# Shaping a minibinder against ribosomal protein bL25

The surface this binder covers is a stretch of β-sheet bordered by loops and part of a helix, with nonpolar side chains lying among polar and charged ones. It belongs to the large ribosomal subunit protein bL25 from Clostridium.

Target sequence: MEELNLTKRIKTASHGARKVRREGKIPGVIYGKEIGNEIFTLDESALLKEISASGEHGIVKFNLDGRKGNAVIKEIQRNALGNKAIHVDFEEVAANDIMHTEVLIKIVGKGILESKGLILQTQRDLVKVSCKAKDLPKDVELDVSNGQAGTVYTFKDLKFAEGIEVLDDLSTVIGSISEEEKAKEEETE

The 63-residue starting binder: NKGEINMDEADRETLKGYIRLYERNRERLERSEGKSLEEVIQIIKELKQPVEYIIDLLEEAAQ

Predicted complex (target, then binder):
């Protein structure tokens, strides 16, 4: 896990966000109890590598002109194609800070359902949780491989490690299993 | 040259980021009951920063 090098943006030191982006860097903001409010630039490729390795909801290590810390990605703004980052928001975190954030629900076992002529129709792919920053999972897996037609999954079916509290209503539906032909009839736009 | 503001998509997203920063600090100020005067003054100083960032962005976009 590599440190993201953030360069403090100074009004008089360089031209605006357009020049920064031409140089392969993106602008961002970081905020937090110790760091206050700062604006910065970072290499886009470094950010995308970190996201590819750890996901968007993990903790990143940063170095802002010698000030080191940990942060979470609060927002990423992407271009229309989704292949470039335009702007990023970081929030500074300490390991024991309590966080409220969304965790990706990773569905596993869909291939097994499809081999049985079944499909999972999802309604949600994120769940809000409260936990210490050090306890934040990259994702939470929902194994649907043993499901059958009519099975409904809710947030209660998610298994989190100790110390993680679900903030959403546990009865909230994640998705349901149906026969593949019926699912196609129900998915009208 | 003419002082008209001219922003592309990335400028607009950067502006939104500064506005989000402002809003976070405004919310901290709204929840100031029970905080010391020193704490509230610090929040106000931090609220001022994104306004300055917004002004700088707009000045660059007007060139």
């Amino acid at each position: 896990m590599e440190e993201l090098n953030l360069t403090k943006r100074i009004k008089t030191a360089s031209h605006g966000a357009r020049k920064v982006r031409r140089e392969g860097k993106i602008p961002g903001v970081i905020y937090g109890k110790e760091i206050g409010n700062e604006i910065f630039t970072l290499d886009e490729s470094a950010l995308l590598k970190e996201i590819s390795a750890s996901g968007e909801h993990g903790i990143v290590k940063f170095n802002l002109d010698g000030r080191k810390g940990n942060a979470v990605i609060k927002e990423i703004q992407r271009n229309a194609l989704g292949n470039k980052a335009i702007h990023v928001d970081f929030e500074e975190v300490a390991a024991n800070d309590i966080m409220h954030t969304e965790v990706l629900i990773k569905i596993v076992g869909k291939g097994i359902l499809e081999s049985k002529g079944l499909i999972l129709q999802t309604q949600r792919d994120l769940v809000k949780v409260s936990c210490k920053a050090k306890d934040l999972p990259k994702d939470v897996e929902l194994d649907v491989s043993n499901g059958q037609a009519g099975t409904v999954y809710t947030f209660k079916d998610l298994k989190f490690a100790e110390g993680i509290e679900v903030l959403d209503d546990l009865s909230t539906v994640i998705g349901s299993i149906s026969e593949e032909e019926k699912a196609k009839e129900e998915e009208t736009e | 040259n003419k002082g008209e503001i001219n922003m592309d998509e990335a400028d607009r997203e950067t502006l939104k980021g500064y506005i989000r920063l402002y809003e976070r600090n405004r919310e901290r100020l709204e929840r100031s009951e029970g905080k010391s005067l020193e704490e509230v003054i610090q929040i106000i100083k931090e609220l001022k920063q994104p306004v300055e960032y917004i002004i700088d962005l707009l000045e660059e976009a007007a060139q």

All structures and binding changes here come from computation, and none has been checked by measurement. Every edit is to the binder, and each mutant is compared with its parent, the best design so far.

## 1. Gly17Gln, Arg20Lys and Glu59Tyr

What do these edits do together? Computed binding goes down. In helix 1, Gly17 lies close against the sheet and Arg20 forms a salt bridge with target Asp89; Glu59, in helix 2, has no lasting contact. Crowding or a poorer bridge could be responsible, but the mutant cannot be placed reliably.

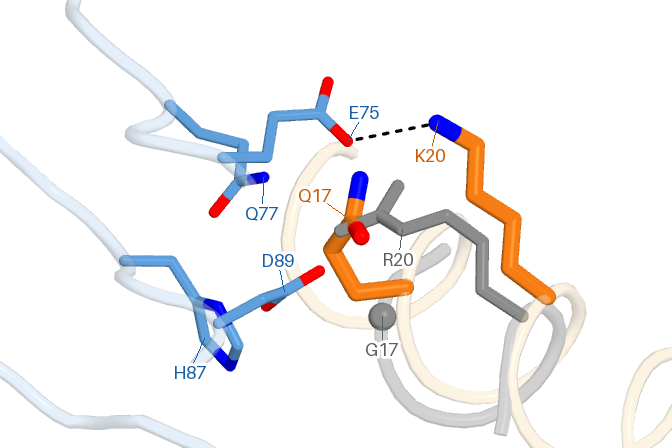
Gly17Gln and Arg20Lys near target Glu75, His87 and Asp89, with old side chains gray, new ones orange and target residues blue. Only one of the repeated predictions is pictured each time, with dashes for its possible hydrogen bonds; only those that persist from model to model count as bonds in the text.

## 2. Glu13Arg

What follows from reversing a charge in helix 1? A predicted loss. Glu13 rests against target Gln77, where the longer, positive arginine may fit less well, although its own contacts are uncertain.

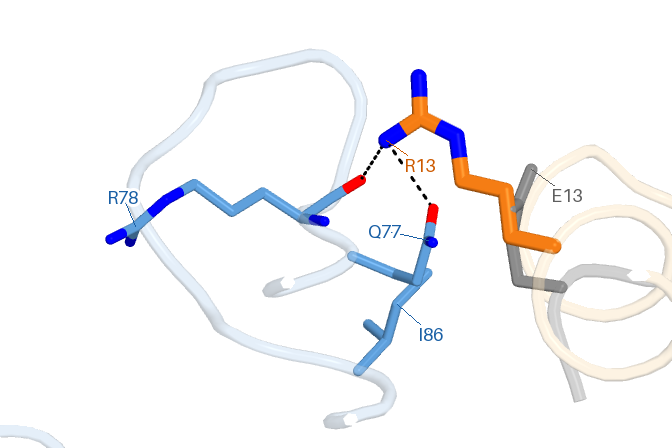
Glu13Arg beside target Gln77, Arg78 and Ile86.

## 3. Thr14Ser

Does one methyl group in helix 1 matter? Computed binding goes up without it, and this mutant becomes the parent. Threonine presses against target His87, whereas serine only grazes target Arg9, Pro27 and His87. Binder Asp11 also stops packing against target Arg18, so the contacts do not readily explain the gain.

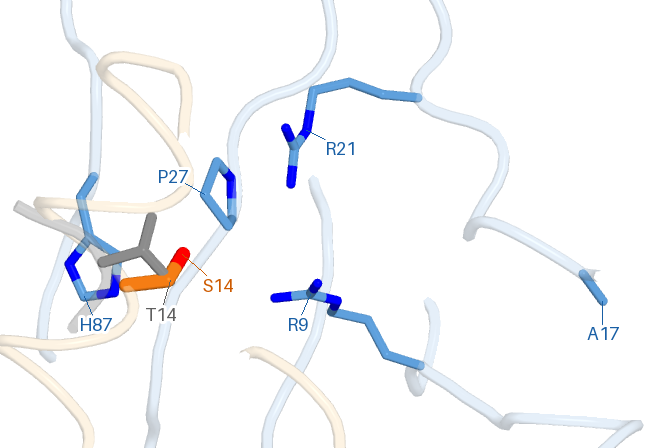
Thr14Ser among target Arg9, Pro27 and His87.

## 4. Tyr53Leu

How does leucine fare in place of a helix 2 tyrosine? Computed binding drops sharply. Tyr53 lies against target Ile39 and hydrogen-bonds to the backbone of target Asn37. Leucine has neither ring nor hydroxyl, which may be why no convincing bound arrangement emerges.

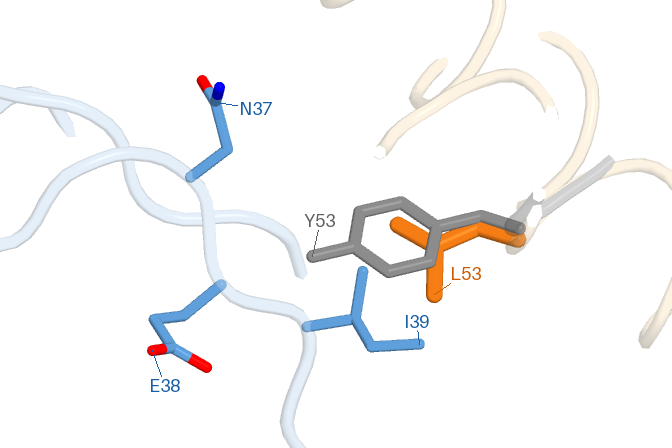
Tyr53Leu, overlaid on the parent's pose, near target Asn37, Glu38 and Ile39.

## 5. Asn6His, Ser14Thr and Tyr53Trp

What about a larger ring, along with a loop histidine and the earlier threonine? The model makes this mutant less likely to bind. Trp53 spreads over target Asn37, Glu38 and Ile39 but gives up the backbone hydrogen bond. Thr14 again meets target His87, and His6, like asparagine, only skims target Arg18. Salt bridges to target Arg21 and Lys11 also disappear, and no single edit can be blamed.

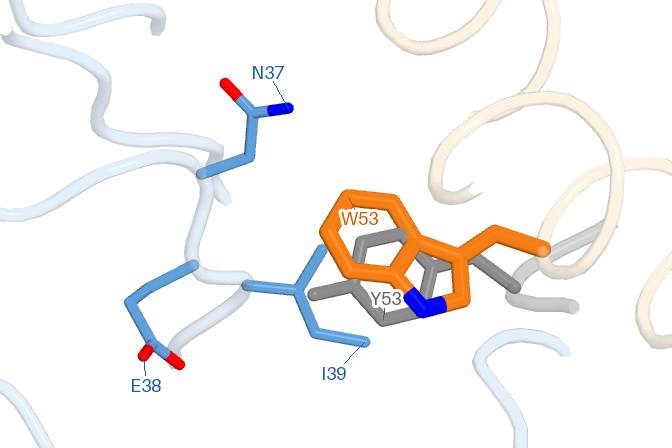
Tyr53Trp beside target Asn37, Glu38 and Ile39.

## 6. Arg20Ala

What if Arg20 is trimmed to a methyl group? The predicted loss is large, and the binder's placement becomes uncertain. Alanine cannot form the salt bridge to target Asp89, suggesting that this charge pair helps anchor helix 1.

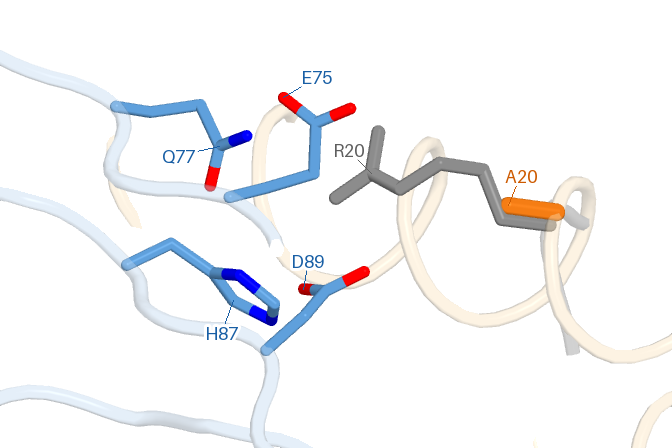
Arg20Ala, overlaid on the parent's pose, near target Glu75 and Asp89.

## 7. Ser14His and Glu60Asp

What comes of enlarging one side chain and shortening another? Computed binding falls steeply, leaving no dependable complex to inspect. Histidine may be too bulky for serine's place near target Pro27 and His87. Glu60, late in helix 2, only brushes target Lys11, Ala17 and Arg18, but shortening it could contribute.

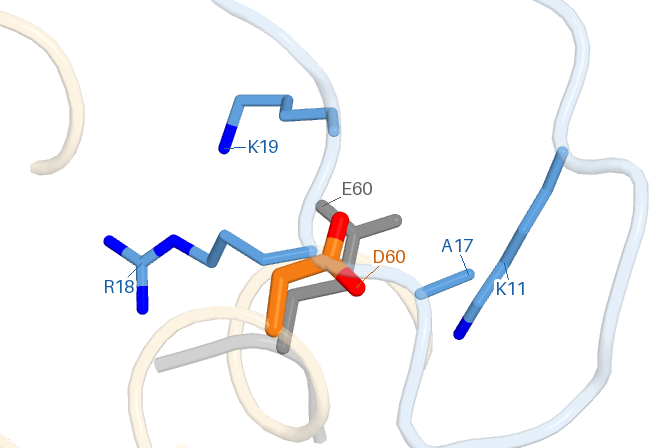
Glu60Asp, overlaid on the parent's pose, near target Lys11, Ala17 and Arg18.

## 8. Ser14Glu and Arg20Leu

How does helix 1 respond to adding an acid and removing a base? By the model, it is far less likely to bind. The new contacts are unresolved, but leucine cannot pair with target Asp89, and glutamate may crowd the space beside target Pro27.

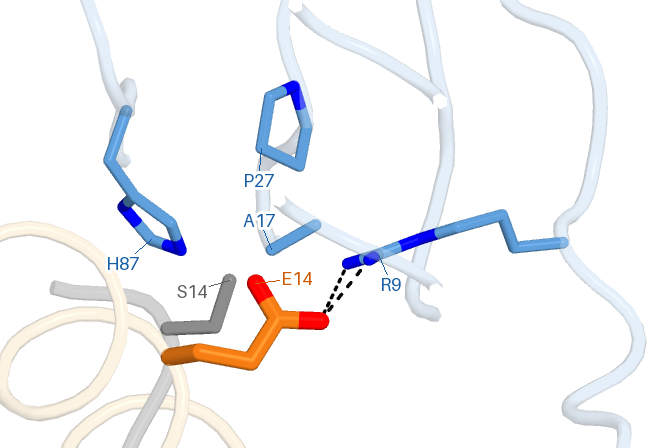
Ser14Glu among target Arg9, Ala17, Pro27 and His87.

## 9. Ala10Val and Glu59Arg

And a branched side chain in helix 1 with a charge reversal in helix 2? They bring a large predicted gain, and both are carried forward. Val10 keeps alanine's contacts with target Arg21 and Pro27 and adds target Ala17. Arg59 loses glutamate's salt bridge to target Lys11 and finds no regular partner.

The binder also shifts, gaining contacts with target Asn79 and Thr12, while Gln49 replaces Tyr53 in bonding to the target's Asn37 backbone. Binder Asp11 loses its bridges to target Arg18 and Arg21. Fuller nonpolar packing by valine is a plausible cause, though neither edit is tested alone.

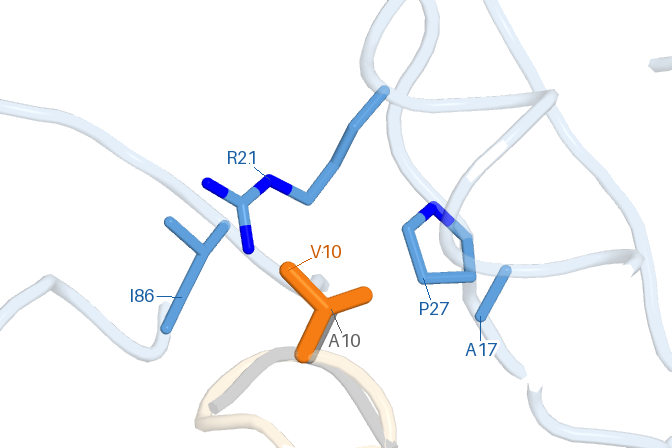
Ala10Val among target Ala17, Arg21, Pro27 and Ile86.

## 10. Glu33Gly

Does a loop away from the interface have any say? Computed binding is essentially unchanged, so the parent stays. Neither residue holds a contact with the target. Hydrogen bonds appear elsewhere, from Tyr53 to target Asn37 and from Glu60 to target Thr12, without evident benefit.

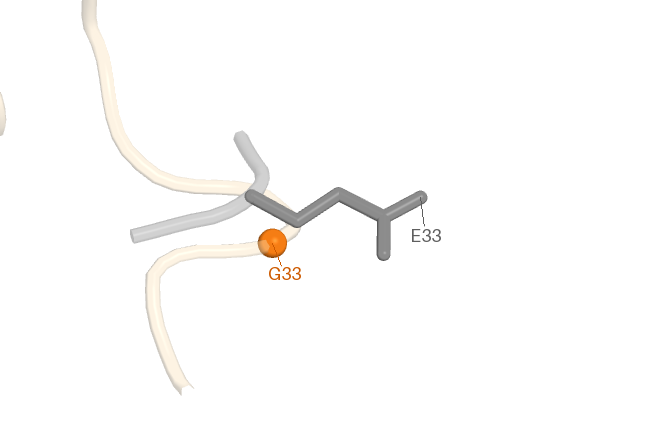
Glu33Gly, with no target residue near enough to draw.

## 11. Gln49Asp, Asp56Thr and Leu57Gln

What happens when the contact face of helix 2 is rewritten? Computed binding goes down heavily, with no clear docking position. In the parent, Gln49 hydrogen-bonds to target Asn37, Asp56 meets target Thr12, and Leu57 covers target Thr12 and Ala13. Aspartate may fall short of the asparagine, and glutamine may replace leucine's nonpolar packing poorly.

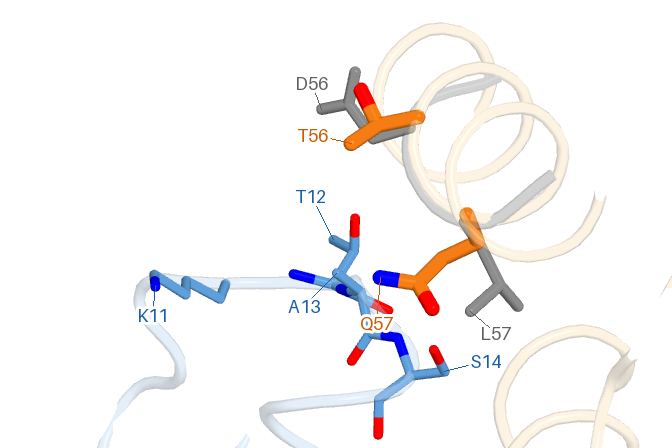
Leu57Gln and Asp56Thr, overlaid on the parent's pose, near target Thr12 and Ala13.

## 12. Asn25Gln and Pro50Gln

What does a new glutamine in each helix bring? A large predicted loss. Asn25 hydrogen-bonds to target Asn37, which Pro50 lightly touches. Longer side chains could crowd that residue, though the mutant's geometry is too uncertain to tell.

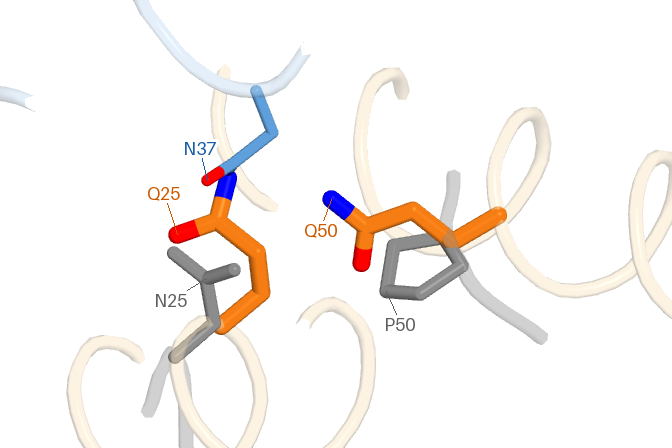
Asn25Gln and Pro50Gln around target Asn37.

## 13. Gly17Thr, Arg20Asn and Arg24Tyr

How do edits on successive turns of helix 1 add up? To a steep fall in computed binding. Thr17 packs against target Val29 and hydrogen-bonds to target Gln77, His87 and Asp89, while Tyr24 keeps arginine's contact with target Tyr31. But Asn20 loses the salt bridge, and Glu9 and Val10 lose packing. The new hydrogen bonds apparently fail to compensate.

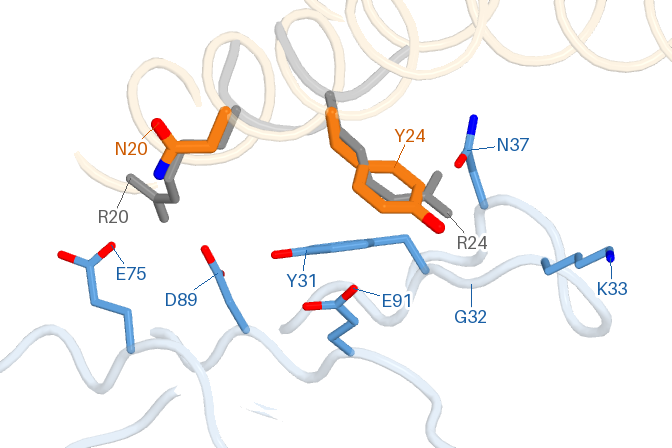
Arg24Tyr and Arg20Asn near target Tyr31, Glu75 and Asp89.

## 14. Ser14Thr, Pro50Val and Tyr53Trp

What if threonine and tryptophan return, now with a valine? Predicted binding holds about level, and the parent is kept. Val50 settles against target Asn37, and Trp53 adds packing against target Asn37 and Glu38. Meanwhile, Thr14 lacks serine's hydrogen bond to target Arg9, and Gln49 releases the target backbone. These changes may cancel out.

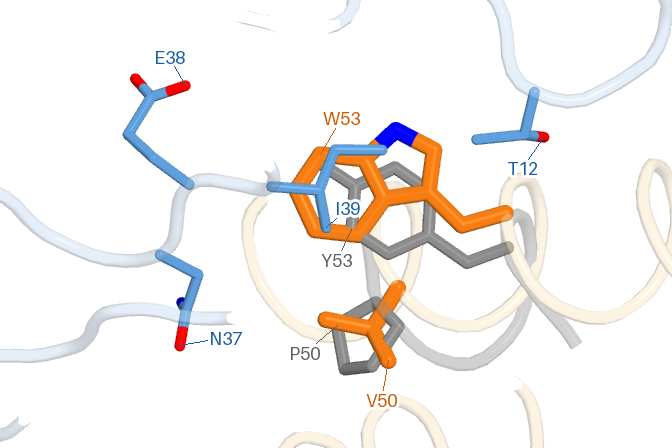
Tyr53Trp and Pro50Val near target Thr12, Asn37, Glu38 and Ile39.

## 15. Glu9Trp and Gln49Gly

What of adding bulk to helix 1 while removing it from helix 2? The model finds binding much less likely and gives no trustworthy placement. Tryptophan may not fit where Glu9 lies against target Asn79 and Ile86, and glycine has no side chain to hydrogen-bond with target Asn37.

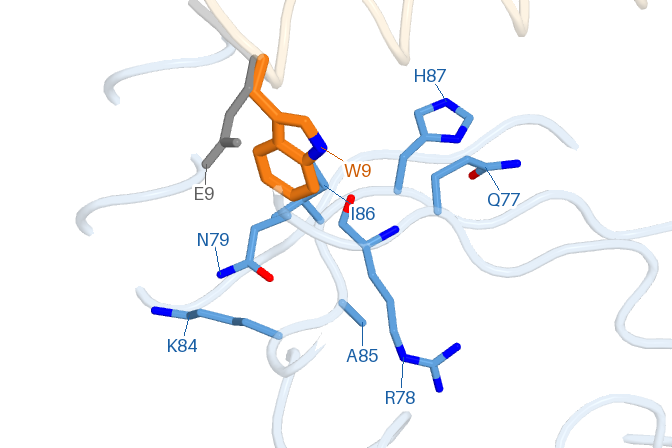
Glu9Trp, overlaid on the parent's pose, near target Asn79 and Ile86.

## 16. Glu4Val, Gly17Ala and Pro50Val

Where do these small nonpolar replacements lead? Computed binding goes up, making this mutant the parent. Binder Ala17 packs against target Val29, and Val50 against target Asn37, where glycine and proline made only glancing contact. Loop position 4 still has no stable partner, and Tyr53 regains its bond to the target's Asn37 backbone. Filling small gaps may help, but the credit cannot be divided.

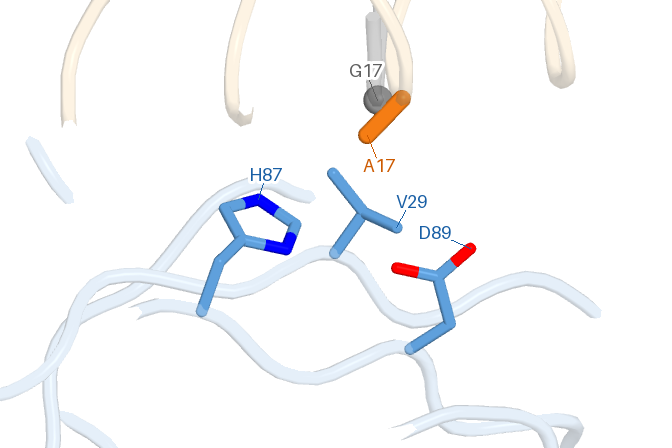
Gly17Ala beside target Val29, His87 and Asp89.

## 17. Glu13Asp, Val50Ala and Glu60Leu

What results from shortening two side chains and making another nonpolar? A large predicted loss, with no well-defined complex. In the parent, Glu13 lies across target Gln77, Ile86 and His87, Val50 meets target Asn37, and Glu60 meets target Ala13. The shorter residues may no longer reach, and leucine may suit its polar surroundings poorly.

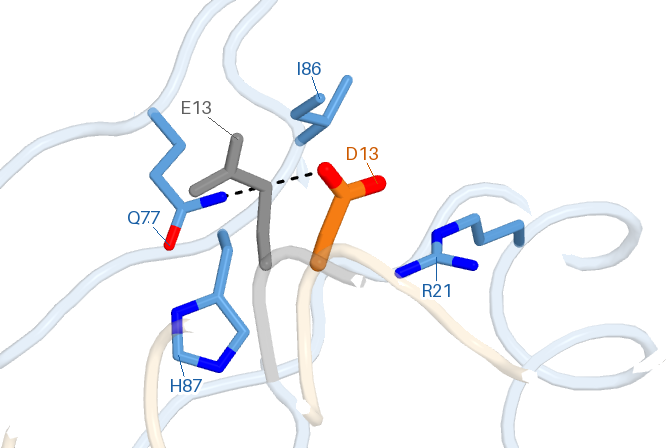
Glu13Asp among target Arg21, Gln77, Ile86 and His87.

## 18. Arg20Asn

How does asparagine at position 20 behave on its own? Computed binding goes down. Arginine's bridge to target Asp89 is gone, Asn20 makes no persistent contact, and Gln49 loses its bond to the target's Asn37 backbone. As with alanine, the likely shortfall is in reach and positive charge.

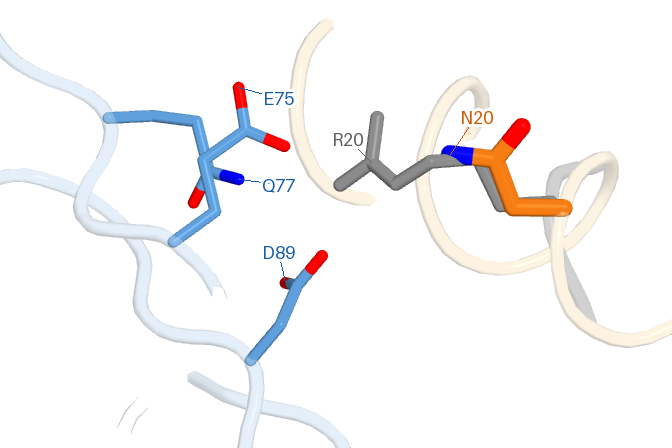
Arg20Asn near target Glu75, Gln77 and Asp89.

## What this target asks of a binder

The best design is mutant 16, which carries Glu4Val, Ala10Val, Thr14Ser, Gly17Ala, Pro50Val and Glu59Arg. Its computed binding is far above that of the starting binder, and its interface is modelled with confidence.

Final sequence: NKGVINMDEVDRESLKAYIRLYERNRERLERSEGKSLEEVIQIIKELKQVVEYIIDLLREAAQ

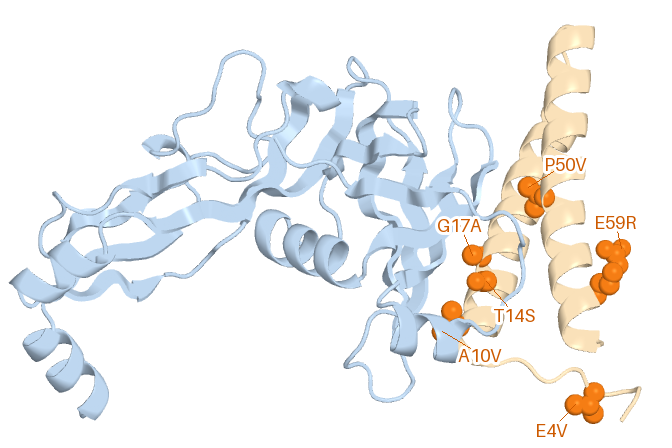
The final complex, with the target pale blue, the binder pale orange and side chains that differ from the start as orange spheres.

On helix 1, the predictions favor compact side chains against the sheet: valine at 10 by target Pro27 and Ile86, serine at 14, and alanine at 17 over target Val29. Of these, only serine is supported by a lone edit. Around them, the preference is for glutamate at 13 and arginine at 20, the latter paired with target Asp89. Binder Tyr18 and Leu21 also cover target Val29, though neither is varied.

Around target Asn37 and Ile39, the predictions favor tyrosine at 53, which offers both a ring and a hydrogen bond. Combined edits more tentatively support Asn25 and Gln49 as polar partners and Val50 for packing. They argue against removing Arg20's charge, reversing Glu13's or trading Tyr53 for leucine and, less directly, against bulky residues at 9, 14 and 17.